# Editing a minibinder against dUTPase

The target is dUTPase from Secundilactobacillus collinoides.

Target sequence: MLSVALDLAKMLQTAIQRRNQFLYENDIAISSDETMRGNYVRLDVALAELANAMGWFELTTTPKTADEETTLRNAYLKAMDGFFQVAAKQTWSQLIVQSDDKLAALTSARKAKSLSQQYLSMKQFLYDAFLKHEQPAFEHAWHLFLKLGLVDLGFAGEELEQAFLAE

Starting binder sequence: RRDDDDDGGLSEGVYIELWNLAFDVVDAMPDISTAVTLVRALWSVSSAADSDDSTAREVIQYVRDALQ

Computed backbone of the complex, before any changes:
Amino acid sequence: MLSVALDLAKMLQTAIQRRNQFLYENDIAISSDETMRGNYVRLDVALAELANAMGWFELTTTPKTADEETTLRNAYLKAMDGFFQVAAKQTWSQLIVQSDDKLAALTSARKAKSLSQQYLSMKQFLYDAFLKHEQPAFEHAWHLFLKLGLVDLGFAGEELEQAFLAE
Amino acid sequence: RRDDDDDGGLSEGVYIELWNLAFDVVDAMPDISTAVTLVRALWSVSSAADSDDSTAREVIQYVRDALQ
């Protein structure tokens, strides 16, 4: 039986606590509506930065260095934080935690043949989530994102968890 | 109703197939709008309280035909 060690509940809680502490320490007060828009923009930017770190769409070839692998993991975790902040603000936090069965199903998937289609589909779901307030669309984007990290990028769950919790 | 865990649930194998097919749709469909529509159908079945394996297999087959 396959199992993925990734405590999404703990990571989500940590992300919320870090953001709240940052806002408190810096006396940042933002309206609820602007917070929501800002969270979606930050997630959108983080996904673009992740795509840049992955580089599949560039019309050049450059081998990745070891430093670029760490940069890639950190870009993935920054985007993951973006999902956490959107979910928390939208009151969709329950969608973040995945059962062992769902994680096992997710990790049985094949690597994508078209990262461009994966990326654009994820963005379409996120725009639907924001513009239409559509909870299932957010969940679909989240599943595509988890699959991207655990399957297409091949990150170990415990590596992601440990790096996220360490900062 | 409480003892009928499978009445509103899917077998593990069918659930896994729905998820993997959703990822395959996103990967293979040339039209993103169509891909999103098919993914919604697959995952709607996976989350519906009344879904059973027979219904899910009908949706799976419909989507597989669309991928051809």
């Amino acid at each position: 039986m396959l199992s993925v060690a990734l405590d999404l509940a703990k990571m989500l809680q940590t992300a919320i606590q870090r953001r709240n502490q940052f806002l408190y320490e810096n006396d940042i007060a933002i309206s609820s509506d602007e917070t929501m828009r800002g969270n979606y923009v930050r997630l959108d930017v983080a996904l673009a930065e992740l795509a840049n770190a992955m580089g599949w769409f560039e019309l050049t070839t450059t081998p990745k260095t070891a430093d670029e692998e760490t940069t890639l993991r950190n870009a993935y975790l920054k985007a993951m934080d973006g999902f956490f902040q959107v979910a928390a603000k939208q009151t969709w936090s329950q969608l973040i935690v995945q059962s062992d069965d769902k994680l096992a199903a997710l990790t049985s998937a094949r690597k994508a043949k078209s990262l461009s289609q994966q990326y654009l589909s994820m963005k379409q779901f996120l725009y639907d989530a924001f513009l239409k307030h559509e909870q299932p669309a957010f969940e679909h984007a989240w599943h595509l994102f988890l699959k991207l990290g655990l399957v297409d990028l091949g990150f170990a769950g415990e590596e992601l968890e440990q790096a996220f919790l360490a900062e | 109703r409480r003892d009928d865990d499978d009445d509103g649930g899917l077998s593990e194998g069918v659930y896994i197939e729905l998820w993997n097919l959703a990822f395959d749709v996103v990967d293979a469909m040339p039209d993103i709008s169509t891909a999103v529509t098919l993914v919604r159908a697959l995952w709607s079945v996976s989350s519906a309280a009344d879904s059973d394996d027979s219904t899910a297999r009908e949706v799976i087959q419909y989507v597989r035909d669309a991928l051809q």

Nothing here was measured; every structure and every effect on binding is a model's prediction.

## Design 1

How does the binder edit Phe23→Asn change affinity for the target?

Prediction: It probably lowers it. In the parent, meaning the best design so far, Phe23 rests against the target's Leu106, Ala109, His143, Leu144 and Lys147. The variant cannot be placed reliably, perhaps because a small amide suits this largely nonpolar patch poorly.

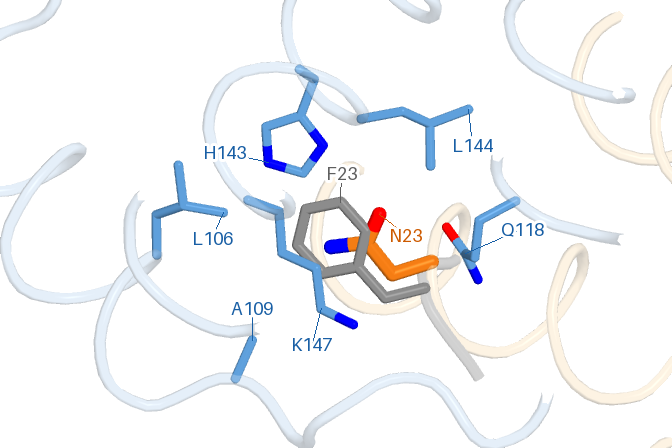
Phe23→Asn near target Leu106, His143 and Leu144, with the old side chain gray, the new one orange and target residues blue. Dashes in these pictures mark polar contacts in a single prediction; the text counts only contacts that most of the models share.

## Design 2

Would Trp43→His bind any differently from the parent?

Prediction: Yes, more weakly. Trp43 lies against target His140 and His143, and the smaller, more polar ring may cover them less well. The variant's pose is too uncertain to confirm this.

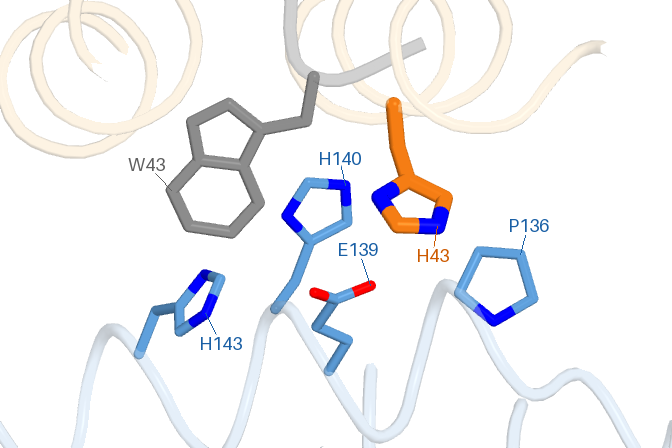
Trp43→His beside target His140 and His143.

## Design 3

Would swapping the parent for Phe23→Leu + Met29→Gly improve our hit?

Prediction: No, it is a lateral change, so the parent stays. Leu23 retains target His143, Leu144 and Lys147 but loses Leu106 and Ala109. Gly29 keeps the hydrogen bond to target Gln117, which needs only the binder's backbone. New contacts elsewhere, including binder Trp43 with target Phe125, may offset the losses.

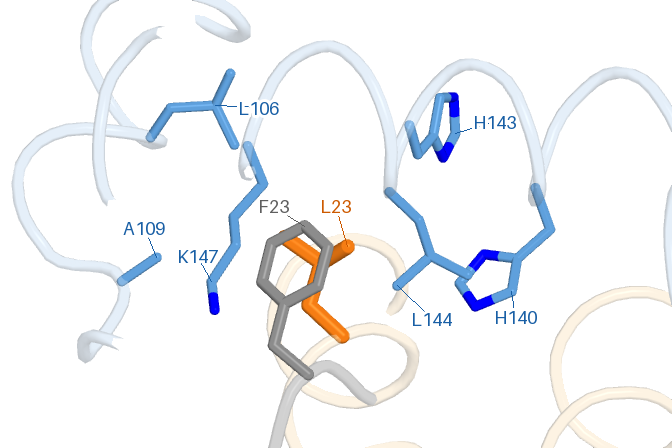
Phe23→Leu among target His143, Leu144 and Lys147.

## Design 4

Is Phe23→Gln + Val26→Ser worth synthesizing for tighter binding?

Prediction: No, it probably binds far worse. Both original side chains touch target Leu144, and Val26 also meets target Gln118. No dependable pose emerges with the polar replacements, suggesting lost hydrophobic packing, though their effects cannot be separated.

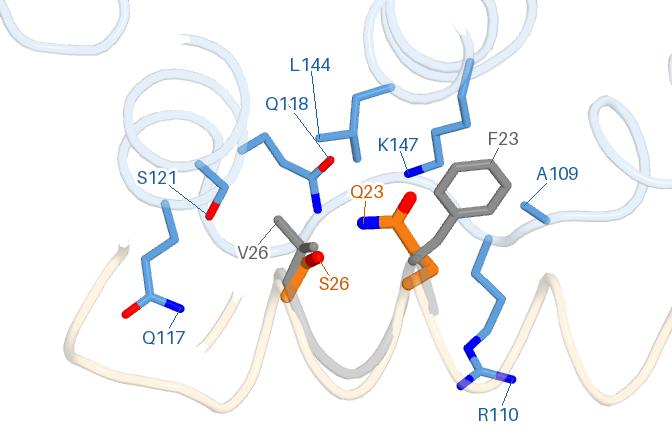
Phe23→Gln + Val26→Ser, overlaid on the parent's pose, near target Gln118 and Leu144.

## Design 5

Is Tyr15→Phe expected to enhance or reduce affinity?

Prediction: It should enhance it, and this becomes the parent. The ring keeps its contact with target Lys102 and adds Ala105, plausibly fitting these nonpolar carbons better without its hydroxyl. Binder Glu12 also no longer sits near the like-charged target Asp101.

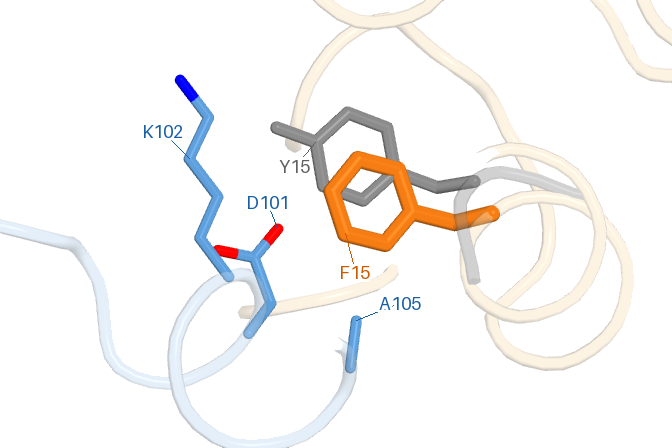
Tyr15→Phe beside target Asp101, Lys102 and Ala105.

## Design 6

How does Asp4→Asn + Phe23→Tyr change affinity?

Prediction: It probably lowers it. Asn4 removes a negative charge near target Asp101 but makes no lasting contact, while Tyr23 loses target Leu106. The hydroxyl may fit that patch poorly, although neither edit is tested alone.

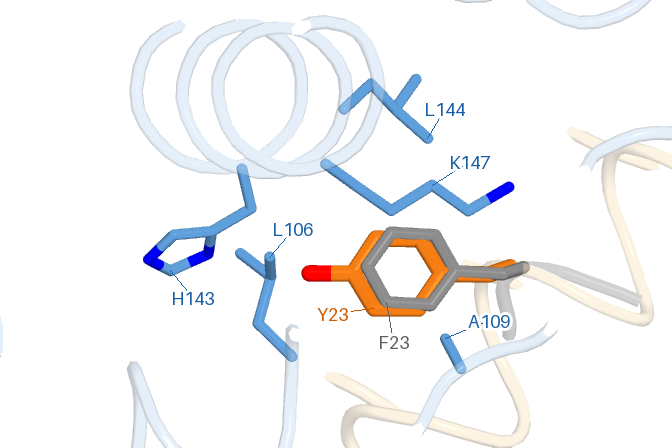
Phe23→Tyr near target Leu106, Ala109 and Leu144.

## Design 7

Would Arg40→Tyr bind any differently from the parent?

Prediction: Yes, more weakly. Arg40 forms salt bridges with target Asp128 and Glu134. Tyrosine hydrogen-bonds to both and adds packing against target Ala137 and His140, but this apparently cannot replace arginine's charged group.

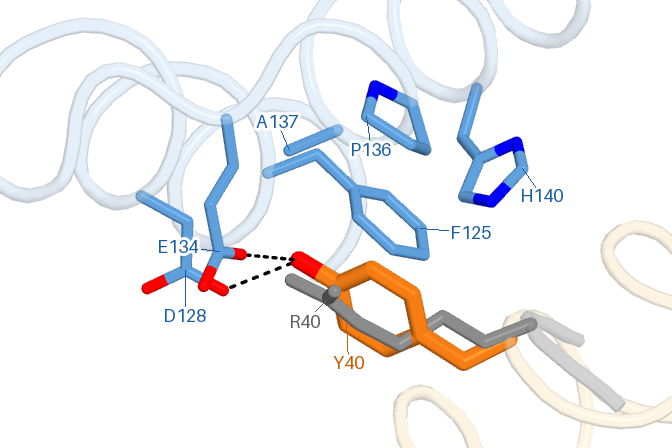
Arg40→Tyr with target Phe125, Asp128 and Glu134.

## Design 8

Would replacing the parent with Phe23→Met improve our hit?

Prediction: No, it is a large setback. The ring that meets target Leu106, Ala109, Leu144 and Lys147 gives way to a flexible chain, and the binding arrangement becomes uncertain. Methionine is also hydrophobic, so shape seems to matter here.

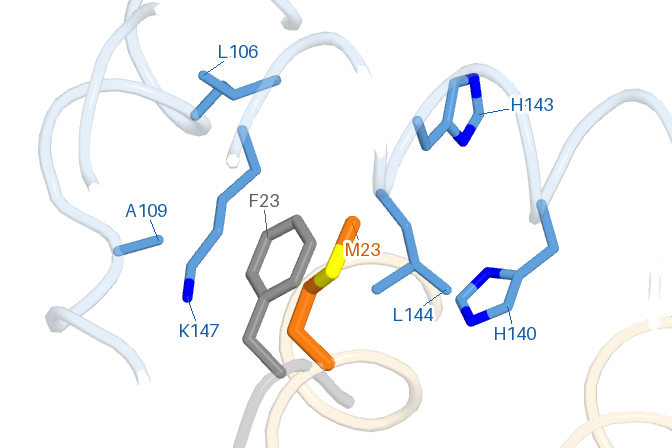
Phe23→Met among target Leu106, Leu144 and Lys147.

## Design 9

Is Ala28→Glu worth making if the goal is tighter binding?

Prediction: Yes, it likely is, and it is carried forward. Ala28 only grazes target Gln117, whereas glutamate forms a salt bridge with target Arg110. Binder Asp27 gains one there too, suggesting that acidic side chains suit this basic loop.

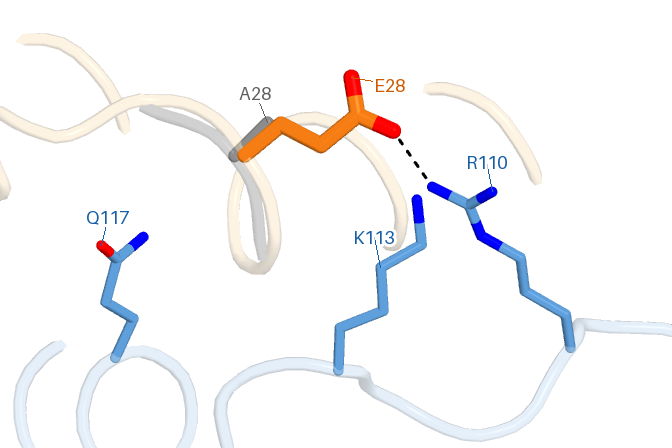
Ala28→Glu near target Arg110, Lys113 and Gln117.

## Design 10

Should Asp24→Ile + Asp27→Phe enhance or reduce affinity?

Prediction: It is expected to reduce it. Both new side chains lean on target Arg110, but its salt bridges to binder positions 24, 27 and 28 disappear. So do Asp27's hydrogen bonds to the backbone of target Lys113 and Ser114. Nonpolar contact seems a poor substitute.

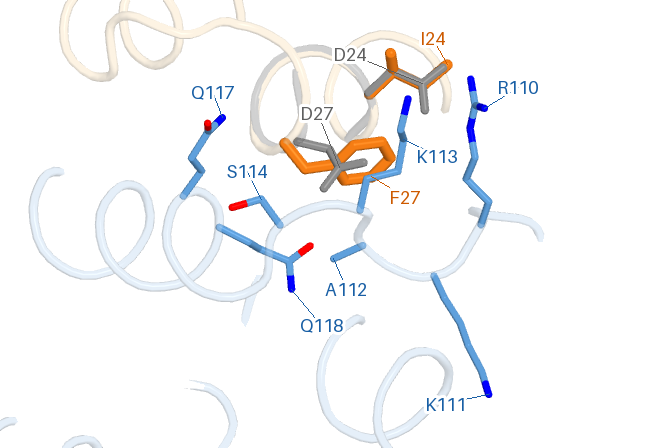
Asp24→Ile + Asp27→Phe along target Arg110, Lys113 and Ser114.

## Design 11

What does Asn20→Gln + Ser33→Asp do to affinity?

Prediction: It probably raises it, and both edits join the parent. The longer Gln20 keeps a hydrogen bond to target Ser108 and adds one to that residue's backbone. Position 33, previously without a stable partner, now hydrogen-bonds to target Gln124. Either edit or both could be responsible.

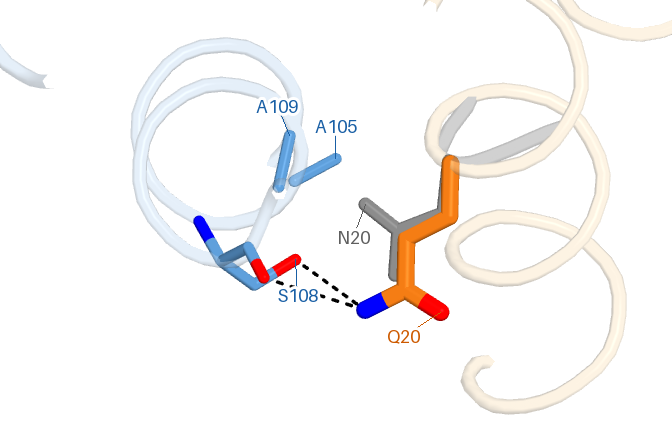
Asn20→Gln beside target Ala105, Ser108 and Ala109.

## Design 12

Would Val45→Ala bind any differently from the parent?

Prediction: Yes, far more weakly. Neither side chain consistently touches the target, yet binder Phe15 loses its packing against target Asp101, Lys102 and Ala105. Valine may support the binder's own fold, making the effect indirect.

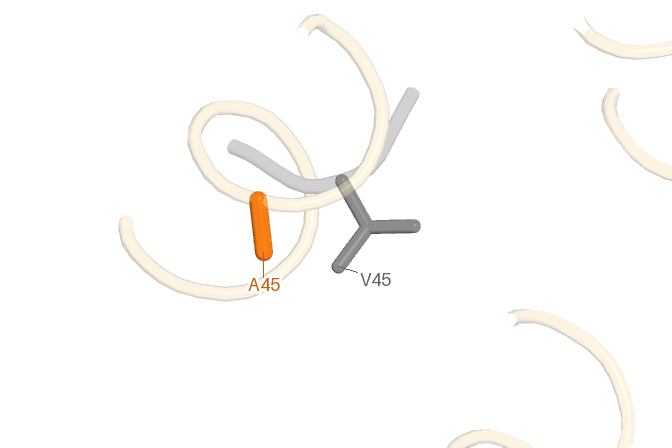
Val45→Ala, with the parent overlaid on the new pose and no target residue close enough to draw.

## Design 13

Would trading the parent for Arg40→Lys improve our hit?

Prediction: No, it is a major setback. Lysine still touches target Phe125 and pairs with Asp128 and Glu134, so the contacts do not explain the drop. Arginine's broad, flat tip may offer a geometry that charge alone cannot.

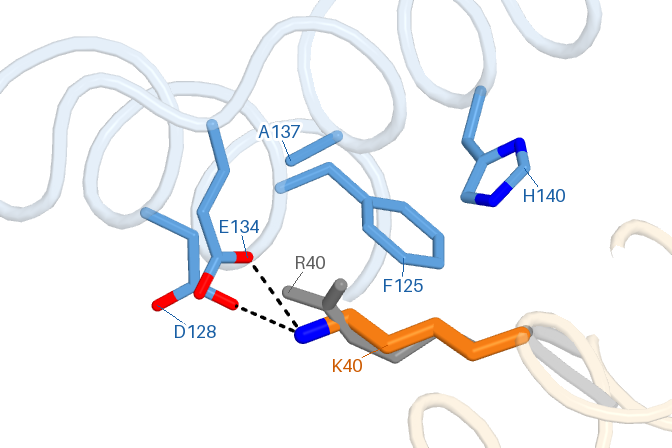
Arg40→Lys with target Phe125, Asp128 and Glu134.

## Design 14

Is Ser46→Ala + Ser47→Asp worth synthesizing for tighter binding?

Prediction: No, it probably binds much worse. Neither position holds a target contact before or after. However, binder Phe15 loses its packing and binder Glu12 approaches target Asp101, hinting at an unfavorable shift that cannot be assigned to either edit.

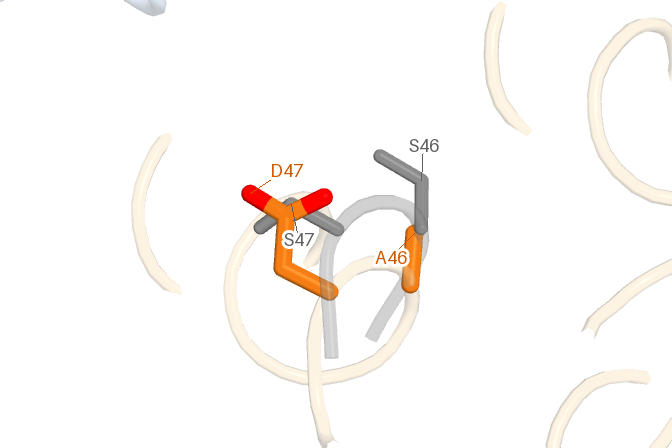
Ser46→Ala + Ser47→Asp, with the parent overlaid on the new pose and no target residue in range.

## Design 15

Is Ser54→Ala expected to enhance or reduce affinity?

Prediction: Neither, so the parent is kept. This position lies in the binder's third helix, where neither serine nor alanine engages the target.

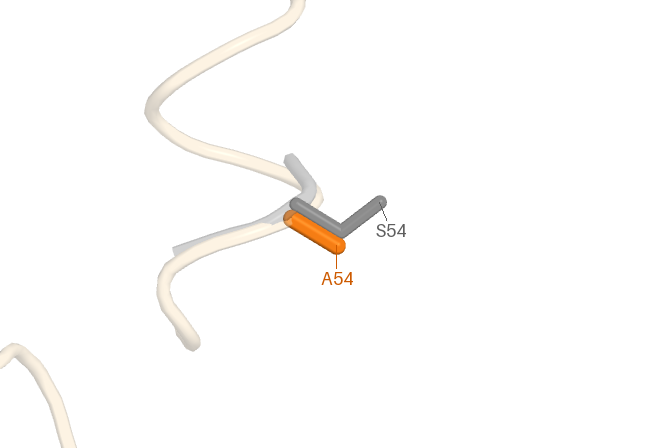
Ser54→Ala, with no target residue near enough to show.

## Design 16

How does Ile32→Val change affinity?

Prediction: It probably lowers it sharply. Valine keeps target Leu120 and adds Ser121 and Gln124, but binder Phe15 and Trp19 both lose target Ala105. The shorter side chain may reseat the binder at the expense of distant packing.

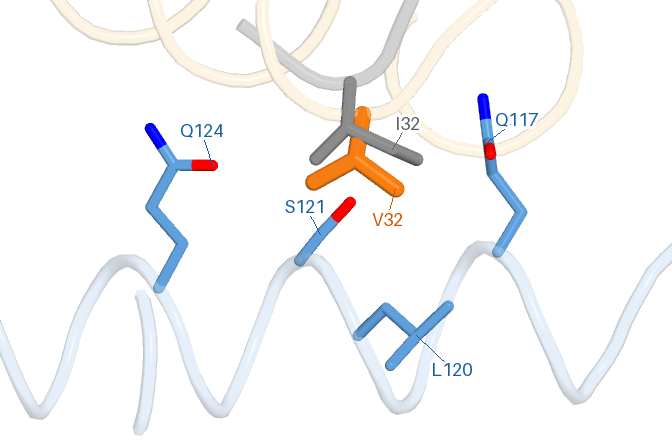
Ile32→Val beside target Leu120, Ser121 and Gln124.

## Design 17

Would Ile32→Glu bind any differently from the parent?

Prediction: Yes, much more weakly. Isoleucine nestles against target Leu120, while glutamate only brushes Leu120 and Gln124. Binder Val26 also loses its backbone hydrogen bond to target Gln117. The site appears to need both nonpolar character and isoleucine's shape.

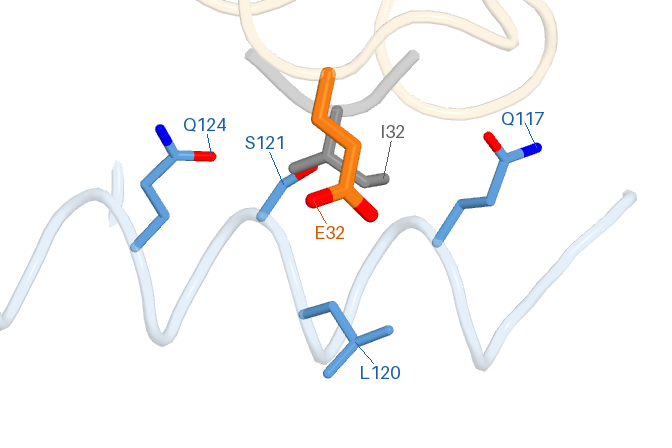
Ile32→Glu near target Gln117, Leu120 and Gln124.

## Design 18

Would swapping the parent for Trp19→Gln improve our hit?

Prediction: No, it is a severe setback. Trp19 spans target Lys102, Ala105, Leu106 and His143, whereas glutamine offers just a hydrogen bond to His143. Binder Phe15 loses some packing too, so the large ring probably helps seat this helix.

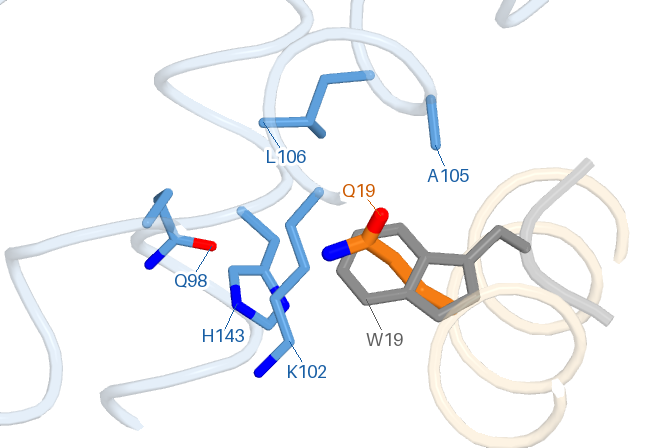
Trp19→Gln among target Lys102, Leu106 and His143.

## What does this target want from a binder?

The best design is Design 11, carrying Tyr15→Phe + Asn20→Gln + Ala28→Glu + Ser33→Asp. It is predicted to bind far better than the start, with a confidently modelled interface.

Final binder sequence: RRDDDDDGGLSEGVFIELWQLAFDVVDEMPDIDTAVTLVRALWSVSSAADSDDSTAREVIQYVRDALQ

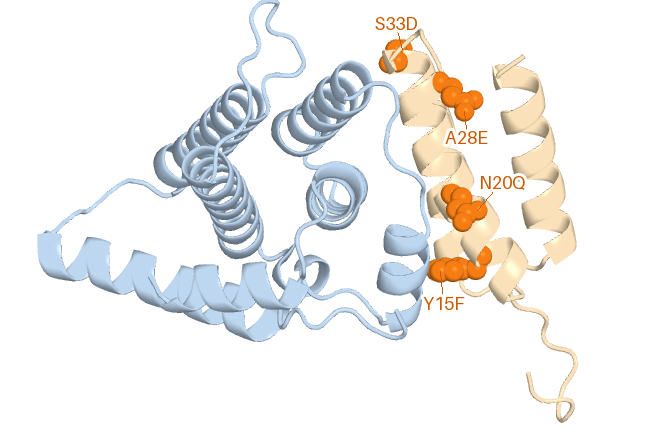
The final complex, with the target pale blue, the binder pale orange and side chains that differ from the start as orange spheres.

On the binder's first helix, the predictions favor Phe15, Trp19 and Phe23, covering the target's surface around Ala105, Leu106 and Leu144. Leucine is tolerated at 23, at least alongside Met29→Gly. They also favor acidic residues at 24, 27 and 28, facing the target's Arg110 loop, although Glu28's salt bridge does not appear in the final model.

On the second helix, they favor Ile32 against target Leu120, Arg40 against target Asp128 and Glu134, and Trp43 against target His140 and His143. The binder's hydrogen-bonding Gln20 and Asp33 are supported as a pair.

The predictions argue against polar replacements at the hydrophobic anchors and against stripping the acidic cluster. They also counsel caution with seemingly mild edits at binder positions 23, 32 and 40, and with edits around 45 to 47, which can be costly without touching the target.